Designing an antibody against a Marispirochaeta prolyl isomerase

Our target is a peptidyl-prolyl cis-trans isomerase from Marispirochaeta, possibly just one domain of it. The site spans several strands and loops, mixes hydrophobic and charged side chains, and extends to a histidine-rich tail.

Here is the target: MKIAQDTVVFIDYILNDGDGNLLEKSDREENFAYLHGYGQLPTKLEEALEGKEAGARVQVSLSPEEGFGDRDEKQIISVPRDRFPEDEEIVNGLQVEAETDHGHQVFTIIDIQDNTVTLDGNHPYAGVDLDFDVTVAQVRAATEEELDHGHVHTGDHHH

And here is our starting antibody Fv: VH: QVQLVQSGAEVKKPGSSVKVSCKASGYSSTIGRLHWVRQAPGQGLEWMGVIIPIFGITDYNQRFKGRVTITADESTSTAYMELSSLRSEDTAVYYCARVHLLIEVIDYWGQGTLVTVSS VL: DIVMTQTPLSLSVTPGQPASISCRSSRSPLSSNGNTYLHWYLQKPGQSPQLLIYKVSNQYIGVPDRFSGSGSGTDFTLKISRVEAEDVGVYYCSQLLHTLPTFGQGTKLEIK

In silico complex, binder last:
């Protein structure tokens, strides 16, 4: 059966960043299952899986814009060091919450100088290229129940 | 199957420290994005902090600031949470929990580690 | 922090009857990418929490079809179409918009 709208697809995947660092991979014994055609996967990945069959291997690269988003330099701000109590230890990589003109926002400390602290408001995965290596393990038609709920049903069937 | 296996239960005296380990096993070799959550007897879930080793990111619940330290060793796929200056109120089950990046949600929880703080 | 408020905090249900749990967030967990990072967990007695529903309405693998999620904005609902004995436990709504998850107080479901 070919992957199409209203099919349940079982995949194995390896997700690396653009430098080849492993970000995540599926459990070999329990494939990831999704209902195709409903946006449960990133769009470019779901499109690349369209028309494939069990045993197919698909390699897809997502730009940051297609993935978790581009880095936005406007999200990088500098604040006075005295915004932080002197008895409080701060280090690069520590996340802090701050009030902005757009409300509360979480920032990561990326640089600490004598008089200033540089904060990064970007998502931790912003600007990361995503390299998917996907193997299709199984494809089946969705049941009427799965289509009515928009979800995959795995495990025991009760009729 | 991905599993998060935590260190065993501990009994501690007030003012001491505890270090709980969480080892990722199965087919995943990375810690990824790992949270620590605790649950006092009869209470709800309380977030303690997070680590994302690949980006050098940590964050802590302000309630625990100064008492909690979260670290990771990717070579052994093991994360650690250390809670210092223990009080009787710190008696709880401590969980590690991993984010499934493909679907962007915490989907795997460790079995929990009971830490009992008593005189 | 996004504060999550569940109602009811306790629920007693006859087997086979429906159940409904409400979750309200102090701010919408809607991301600029269009996803709403609102999730539901069940903690059965003596067990770790287990994921039921993610991103409002997506059923996690292996979760029975009698569990469904819905909602938008700041108001969300978990429904169980027919409660079974194995559904007893504490239900939590949770958000994970960025790095800081928050949890509702929990709703204890019991069979009467």
């Amino acid at each position: 059966m070919k992957i199409a709208q209203d099919t349940v697809v079982f995949i194995d995947y390896i997700l690396n960043d653009g430098d080849g660092n492993l970000l995540e991979k599926s459990d070999r014994e329990e494939n990831f299952a999704y209902l195709h055609g409903y946006g449960q996967l990133p769009t470019k990945l779901e499109e690349a899986l369209e028309g494939k069959e069990a045993g197919a291997r698909v390699q897809v690269s997502l730009s940051p814009e297609e993935g978790f988003g581009d880095r936005d330099e406007k999200q990088i701000i500098s604040v006075p060091r005295d915004r932080f109590p002197e008895d409080e230890e701060i280090v690069n990589g520590l996340q802090v919450e701050a009030e902005t003109d757009h409300g509360h926002q979480v920032f990561t400390i990326i640089d600490i100088q004598d008089n200033t602290v540089t904060l990064d408001g970007n998502h931790p995965y912003a600007g990361v290229d995503l390299d998917f290596d996907v193997t299709v393990a199984q494809v089946r038609a969705a049941t009427e129940e799965e289509l009515d709920h928009g979800h995959v049903h795995t495990g025991d069937h009760h009729h | 199957q991905v599993q998060l296996v935590q260190s065993g239960a501990e009994v501690k005296k007030p003012g001491s420290s505890v270090k709980v380990s969480c080892k990722a096993s199965g087919y995943s070799s990375t810690i990824g994005r790992l949270h620590w959550v605790r649950q006092a007897p009869g209470q709800g879930l309380e977030w303690m902090g997070v680590i994302i080793p690949i980006f050098g990111i940590t964050d802590y619940n302000q309630r625990f600031k100064g008492r909690v330290t979260i670290t990771a060793d990717e070579s052994t796929s093991t994360a650690y949470m250390e809670l210092s200056s223990l009080r009787s109120e710190d008696t709880a089950v401590y969980y590690c929990a991993r984010v499934h990046l493909l679907i962007e949600v915490i989907d795997y929880w460790g079995q929990g580690t009971l830490v009992t703080v008593s005189s | 922090d996004i504060v999550m408020t569940q109602t009811p905090l306790s629920l007693s249900v006859t087997p086979g009857q429906p159940a409904s749990i409400s979750c309200r967030s102090s701010r919408s967990p809607l991301s600029s990418n269009g996803n709403t990072y609102l999730h539901w967990y069940l903690q059965k007695p003596g067990q770790s929490p287990q994921l039921l529903i993610y991103k409002v309405s997506n059923q996690y693998i292996g979760v029975p079809d009698r569990f469904s999620g819905s909602g938008s904005g700041t108001d969300f609902t978990l429904k169980i179409s027919r409660v079974e004995a194995e559904d007893v436990g504490v239900y939590y709504c949770s958000q994970l918009l960025h790095t800081l998850p928050t949890f509702g107080q929990g709703t204890k479901l019991e069979i009467k």

Numbering runs sequentially along each chain. Antibody residues carry the label VH or VL, and unlabelled residues belong to the target. All structures and outcomes here are computed, so real binding may differ. Each variant is compared with the parent sequence, meaning the best design so far.

We begin with S to I at VH position 28 and Q to S at VL position 59, which together are predicted to weaken binding. In the parent, VH S28 in CDR-H1 only grazes K25, while VL Q59 in CDR-L2 rests against H151. The shorter serine may give up that contact, but the variant has no reliable pose, and we cannot separate the mutations.

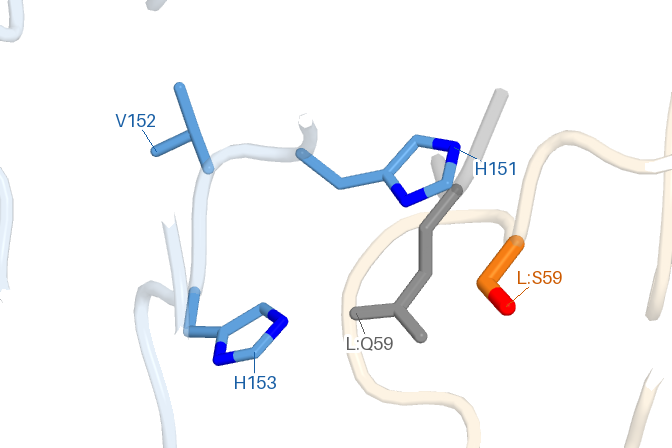
Q to S at VL position 59 near H151, V152 and H153, with the old side chain gray, the new one orange and target residues blue. Throughout, dashed lines are the polar contacts of just the one model drawn; a bond that most other predictions lack is treated as absent in the text.

With L to F at VH position 101 and E to Q at VH position 104, the computed affinity moves downward. Both sit in CDR-H3. VH L101 lies against L23, E24 and Y125, with a backbone hydrogen bond to E24, and VH E104 touches F68. A rigid ring might crowd the leucine's space, though without a dependable pose the lost charge is also a suspect.

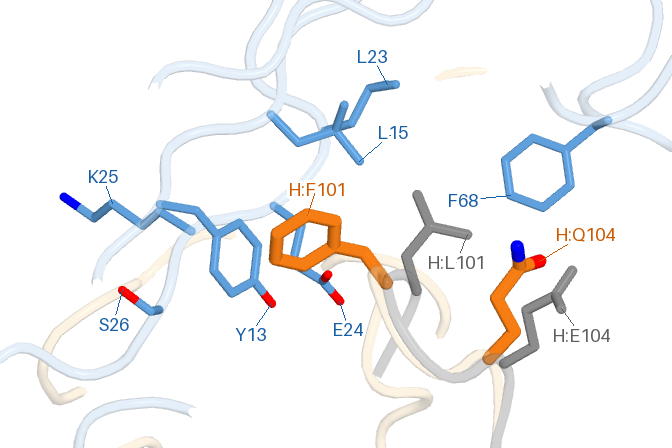
L to F at VH position 101 and E to Q at VH position 104, laid onto the parent's pose near L23, E24 and F68.

In the model, I to W at VH position 54 appears to compromise binding. This CDR-H2 isoleucine touches N21. Tryptophan may be too bulky there, but no trustworthy placement emerges to show it.

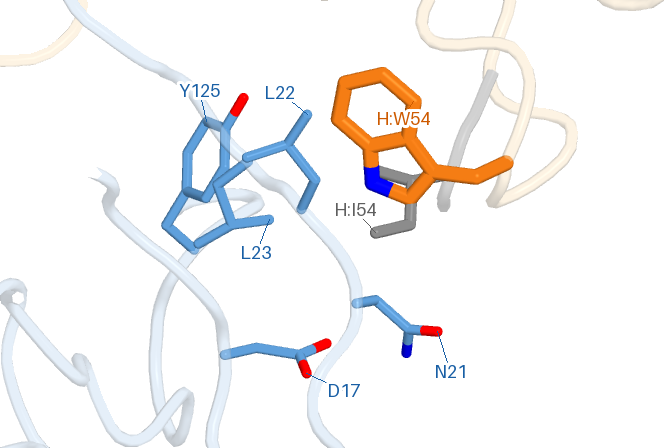
I to W at VH position 54, laid onto the parent's pose near D17, N21 and L23.

According to the prediction, L to A at VH position 101 makes the antibody worse at holding the target. The pose is again uncertain, but this mutation comes alone. A methyl group presumably cannot fill the space that leucine occupies between L23 and Y125.

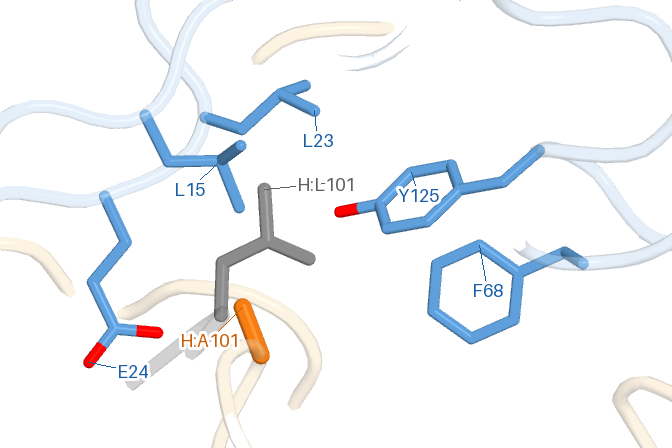
L to A at VH position 101, beside L23, E24 and Y125.

As for F to L at VH position 55 with T to L at VL position 99, we expect binding about as good as before. The CDR-H2 phenylalanine meets Y125 and V128, whereas leucine meets P124 and Y125. In CDR-L3, VL L99 keeps contact with Q95 and P124 but loses threonine's hydrogen bond to Q95. The changes may be small, or may cancel, and the parent stays.

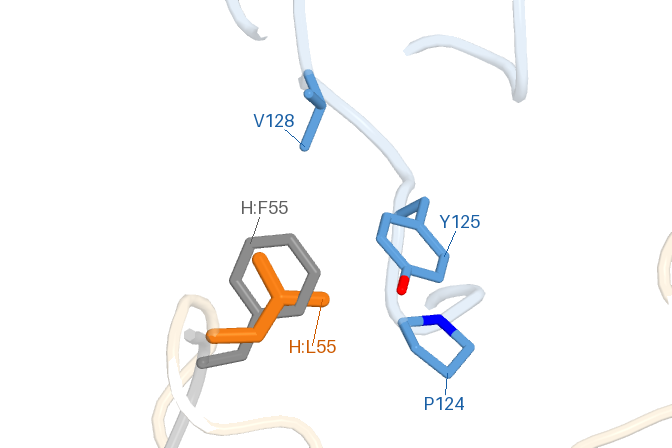
F to L at VH position 55, beside P124, Y125 and V128.

The variant with L to I at VH position 102 is predicted to bind less strongly. This CDR-H3 leucine nestles among Y13, F32, L41 and F132, and its backbone hydrogen-bonds to E24. Isoleucine is the same size but branches closer to the backbone. The variant's pose is unresolved, so we can only infer that this pocket is sensitive to shape.

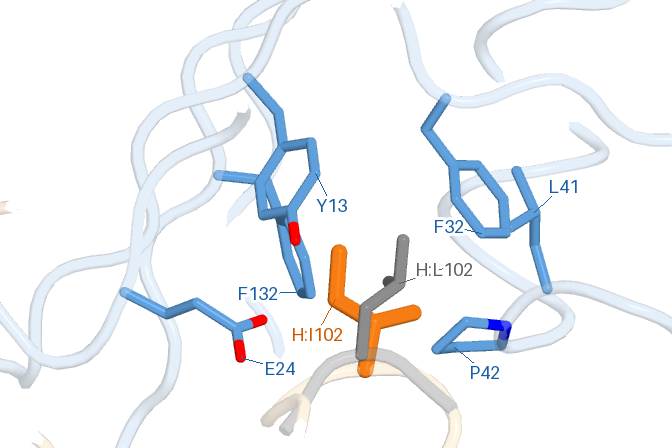
L to I at VH position 102, laid onto the parent's pose among Y13, F32, L41 and F132.

Changing T to Y at VH position 58 makes the antibody bind better in the model. Here CDR-H2 forms backbone-to-backbone hydrogen bonds with G93 and Q95. Tyrosine keeps them and adds contact with V91, G93 and L94, although VL D65 loses touch with E145. The ring plausibly covers hydrophobic surface that threonine leaves open. This becomes the parent sequence.

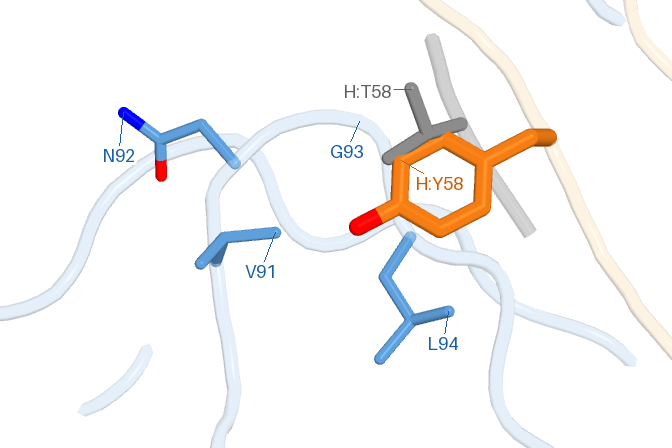
T to Y at VH position 58, beside V91, G93 and L94.

Under F to Y at VH position 55 and H to W at VL position 98, the predicted affinity moves upward. Tyrosine keeps Y125, trades P124 and V128 for L23, and hydrogen-bonds to D17, which phenylalanine's ring cannot do. In CDR-L3, the histidine has no stable contact, while tryptophan reaches G121, N122 and H123. VH I54 also picks up L23. Either mutation could be responsible, and we carry both forward.

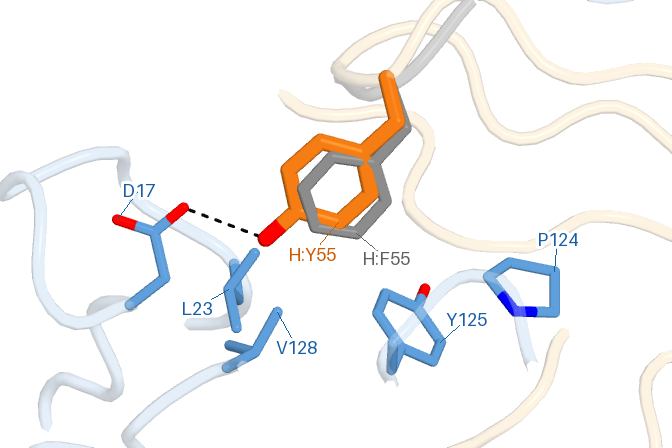
F to Y at VH position 55, beside D17, L23 and Y125.

Combining R to I at VH position 33 with I to L at VH position 103 appears neutral in the calculation. The CDR-H1 residue touches Y125 either way. In CDR-H3, a glancing contact with F32 and Q40 becomes a firmer one with F32. A few contacts elsewhere disappear, including that of VH Y60 with L94, perhaps offsetting the gain. We keep the parent.

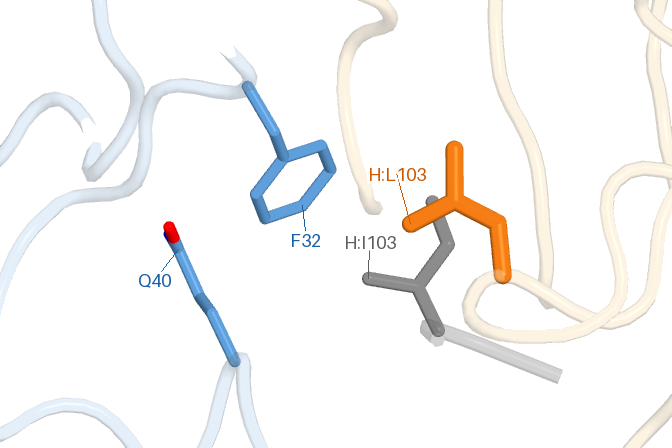
I to L at VH position 103, beside F32 and Q40.

The prediction is that T to Y at VH position 30, with L to W at VL position 97, makes the antibody better at holding the target. Threonine only brushes L22 and L23, but tyrosine lies along L22, E24 and K25 and hydrogen-bonds to the K25 backbone. In CDR-L3, leucine scarcely reaches H123, while tryptophan engages both H123 and F68.

The pose shifts too. VH Y27 gains a hydrogen bond to R28, and VH S28 one to the K25 backbone, while a few other contacts go. The larger rings seem to close gaps, though we cannot divide the credit. Both enter the parent sequence.

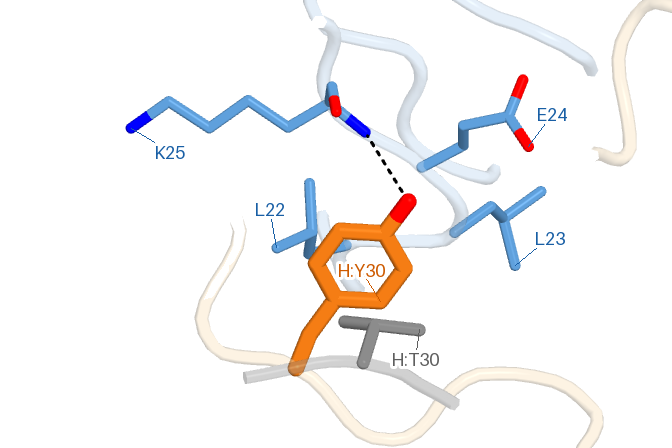
T to Y at VH position 30, beside L22, L23, E24 and K25.

As for Y to S at VH position 30 with L to I at VH position 101, the antibody ends up binding far worse in the model. Serine loses tyrosine's hydrogen bond and only skims L22 and L23. Isoleucine keeps leucine's contacts and adds L15 and E24. That points toward the missing tyrosine, but the mutations are not isolated, and isoleucine's shape may also carry a cost. The parent stays.

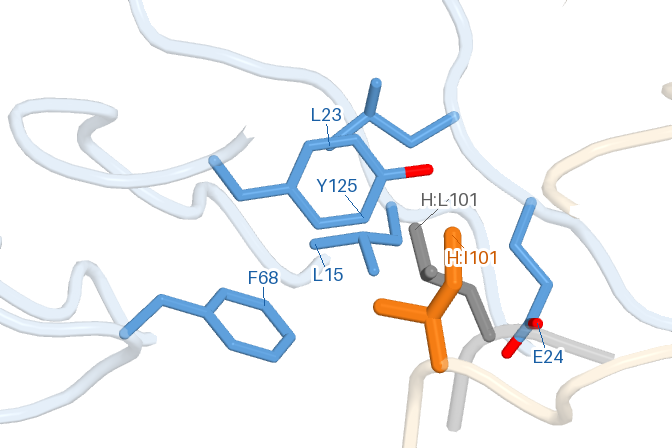
L to I at VH position 101, beside L15, L23, E24, F68 and Y125.

The variant with S to T at VH position 28 and I to K at VL position 61 is expected to bind as strongly as the parent. Threonine exchanges serine's hydrogen bond to the K25 backbone for contact with D27. In CDR-L2, lysine leaves isoleucine's partner T154 and forms a salt bridge with E30. These look like even trades, and neither is kept.

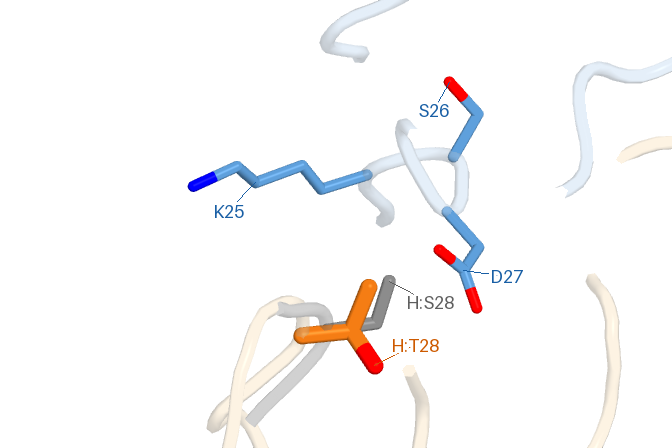
S to T at VH position 28, beside K25, S26 and D27.

On its own, I to K at VL position 61 makes no difference to predicted binding. The salt bridge with E30 again replaces the T154 contact, and VH L101 loses F68. Charged groups must shed water to pair, which may be why the bridge brings no net gain. The parent is unchanged.

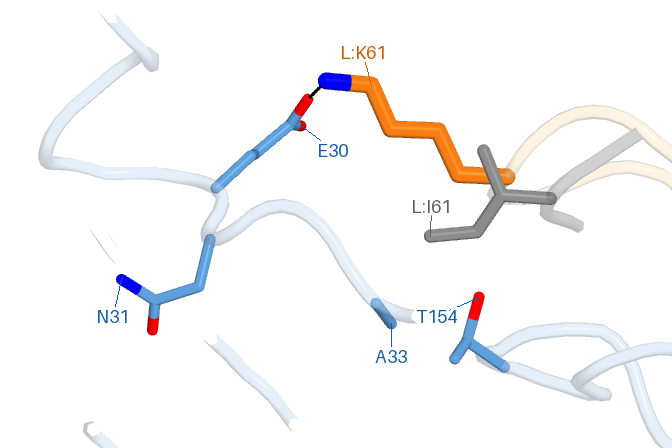
I to K at VL position 61, near E30 and T154.

Under I to L at VH position 57, the computed affinity moves downward. This CDR-H2 isoleucine touches both Q95 and P124. Leucine keeps only P124, and the neighbouring VH Y58 loses its backbone hydrogen bond with Q95. Beta-branched residues favor extended backbones, so isoleucine may help hold this stretch against the target's strand.

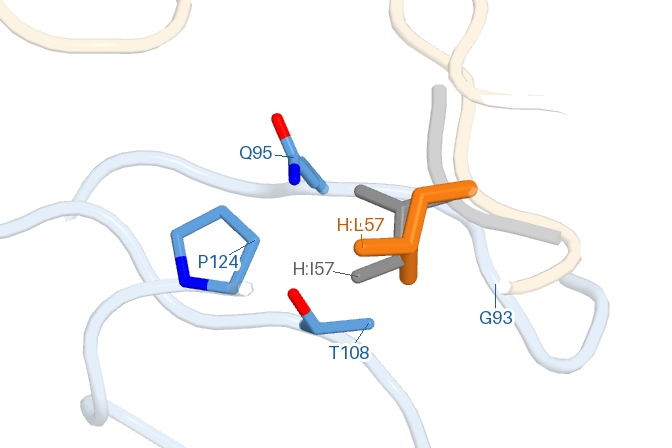
I to L at VH position 57, near G93, Q95 and P124.

The best design overall therefore carries VH Y30, Y55 and Y58 with VL W97 and W98. It is predicted to bind far better than the start, with moderate confidence in the interface.

Here is its sequence: VH: QVQLVQSGAEVKKPGSSVKVSCKASGYSSYIGRLHWVRQAPGQGLEWMGVIIPIYGIYDYNQRFKGRVTITADESTSTAYMELSSLRSEDTAVYYCARVHLLIEVIDYWGQGTLVTVSS VL: DIVMTQTPLSLSVTPGQPASISCRSSRSPLSSNGNTYLHWYLQKPGQSPQLLIYKVSNQYIGVPDRFSGSGSGTDFTLKISRVEAEDVGVYYCSQLWWTLPTFGQGTKLEIK

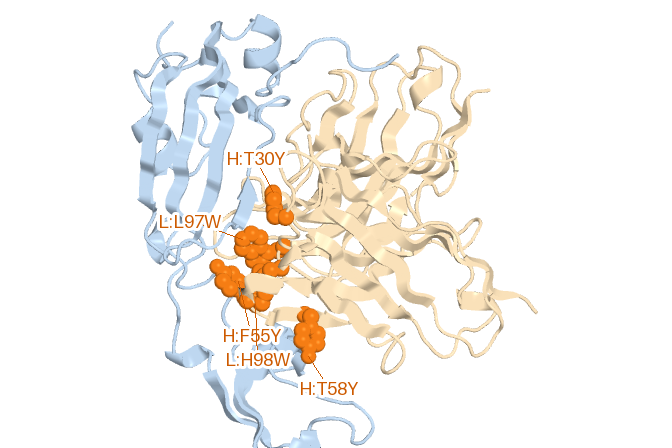
The final complex, with the target pale blue, the antibody pale orange and side chains that differ from the start as orange spheres.

So what does this target want? The predictions favor a hydrophobic CDR-H3 core, with leucine at VH 101 against L23, F68 and Y125, and leucine at VH 102 among Y13, F32, L41 and F132. They favor isoleucine at VH 57 and tyrosine at VH 58, preserving the backbone pairing with G93 and Q95.

Around that core they favor aromatics: tyrosines at VH 30 and 55 that hydrogen-bond to the K25 backbone and D17, and tryptophans at VL 97 and 98 around H123. These four arrive in pairs, so their individual worth is uncertain.

The predictions argue against alanine at VH 101, tryptophan at VH 54, and swapping leucine and isoleucine at VH 57 or 102. Shrinking VH Y30 also looks risky, and a salt bridge to E30 offers no computed advantage.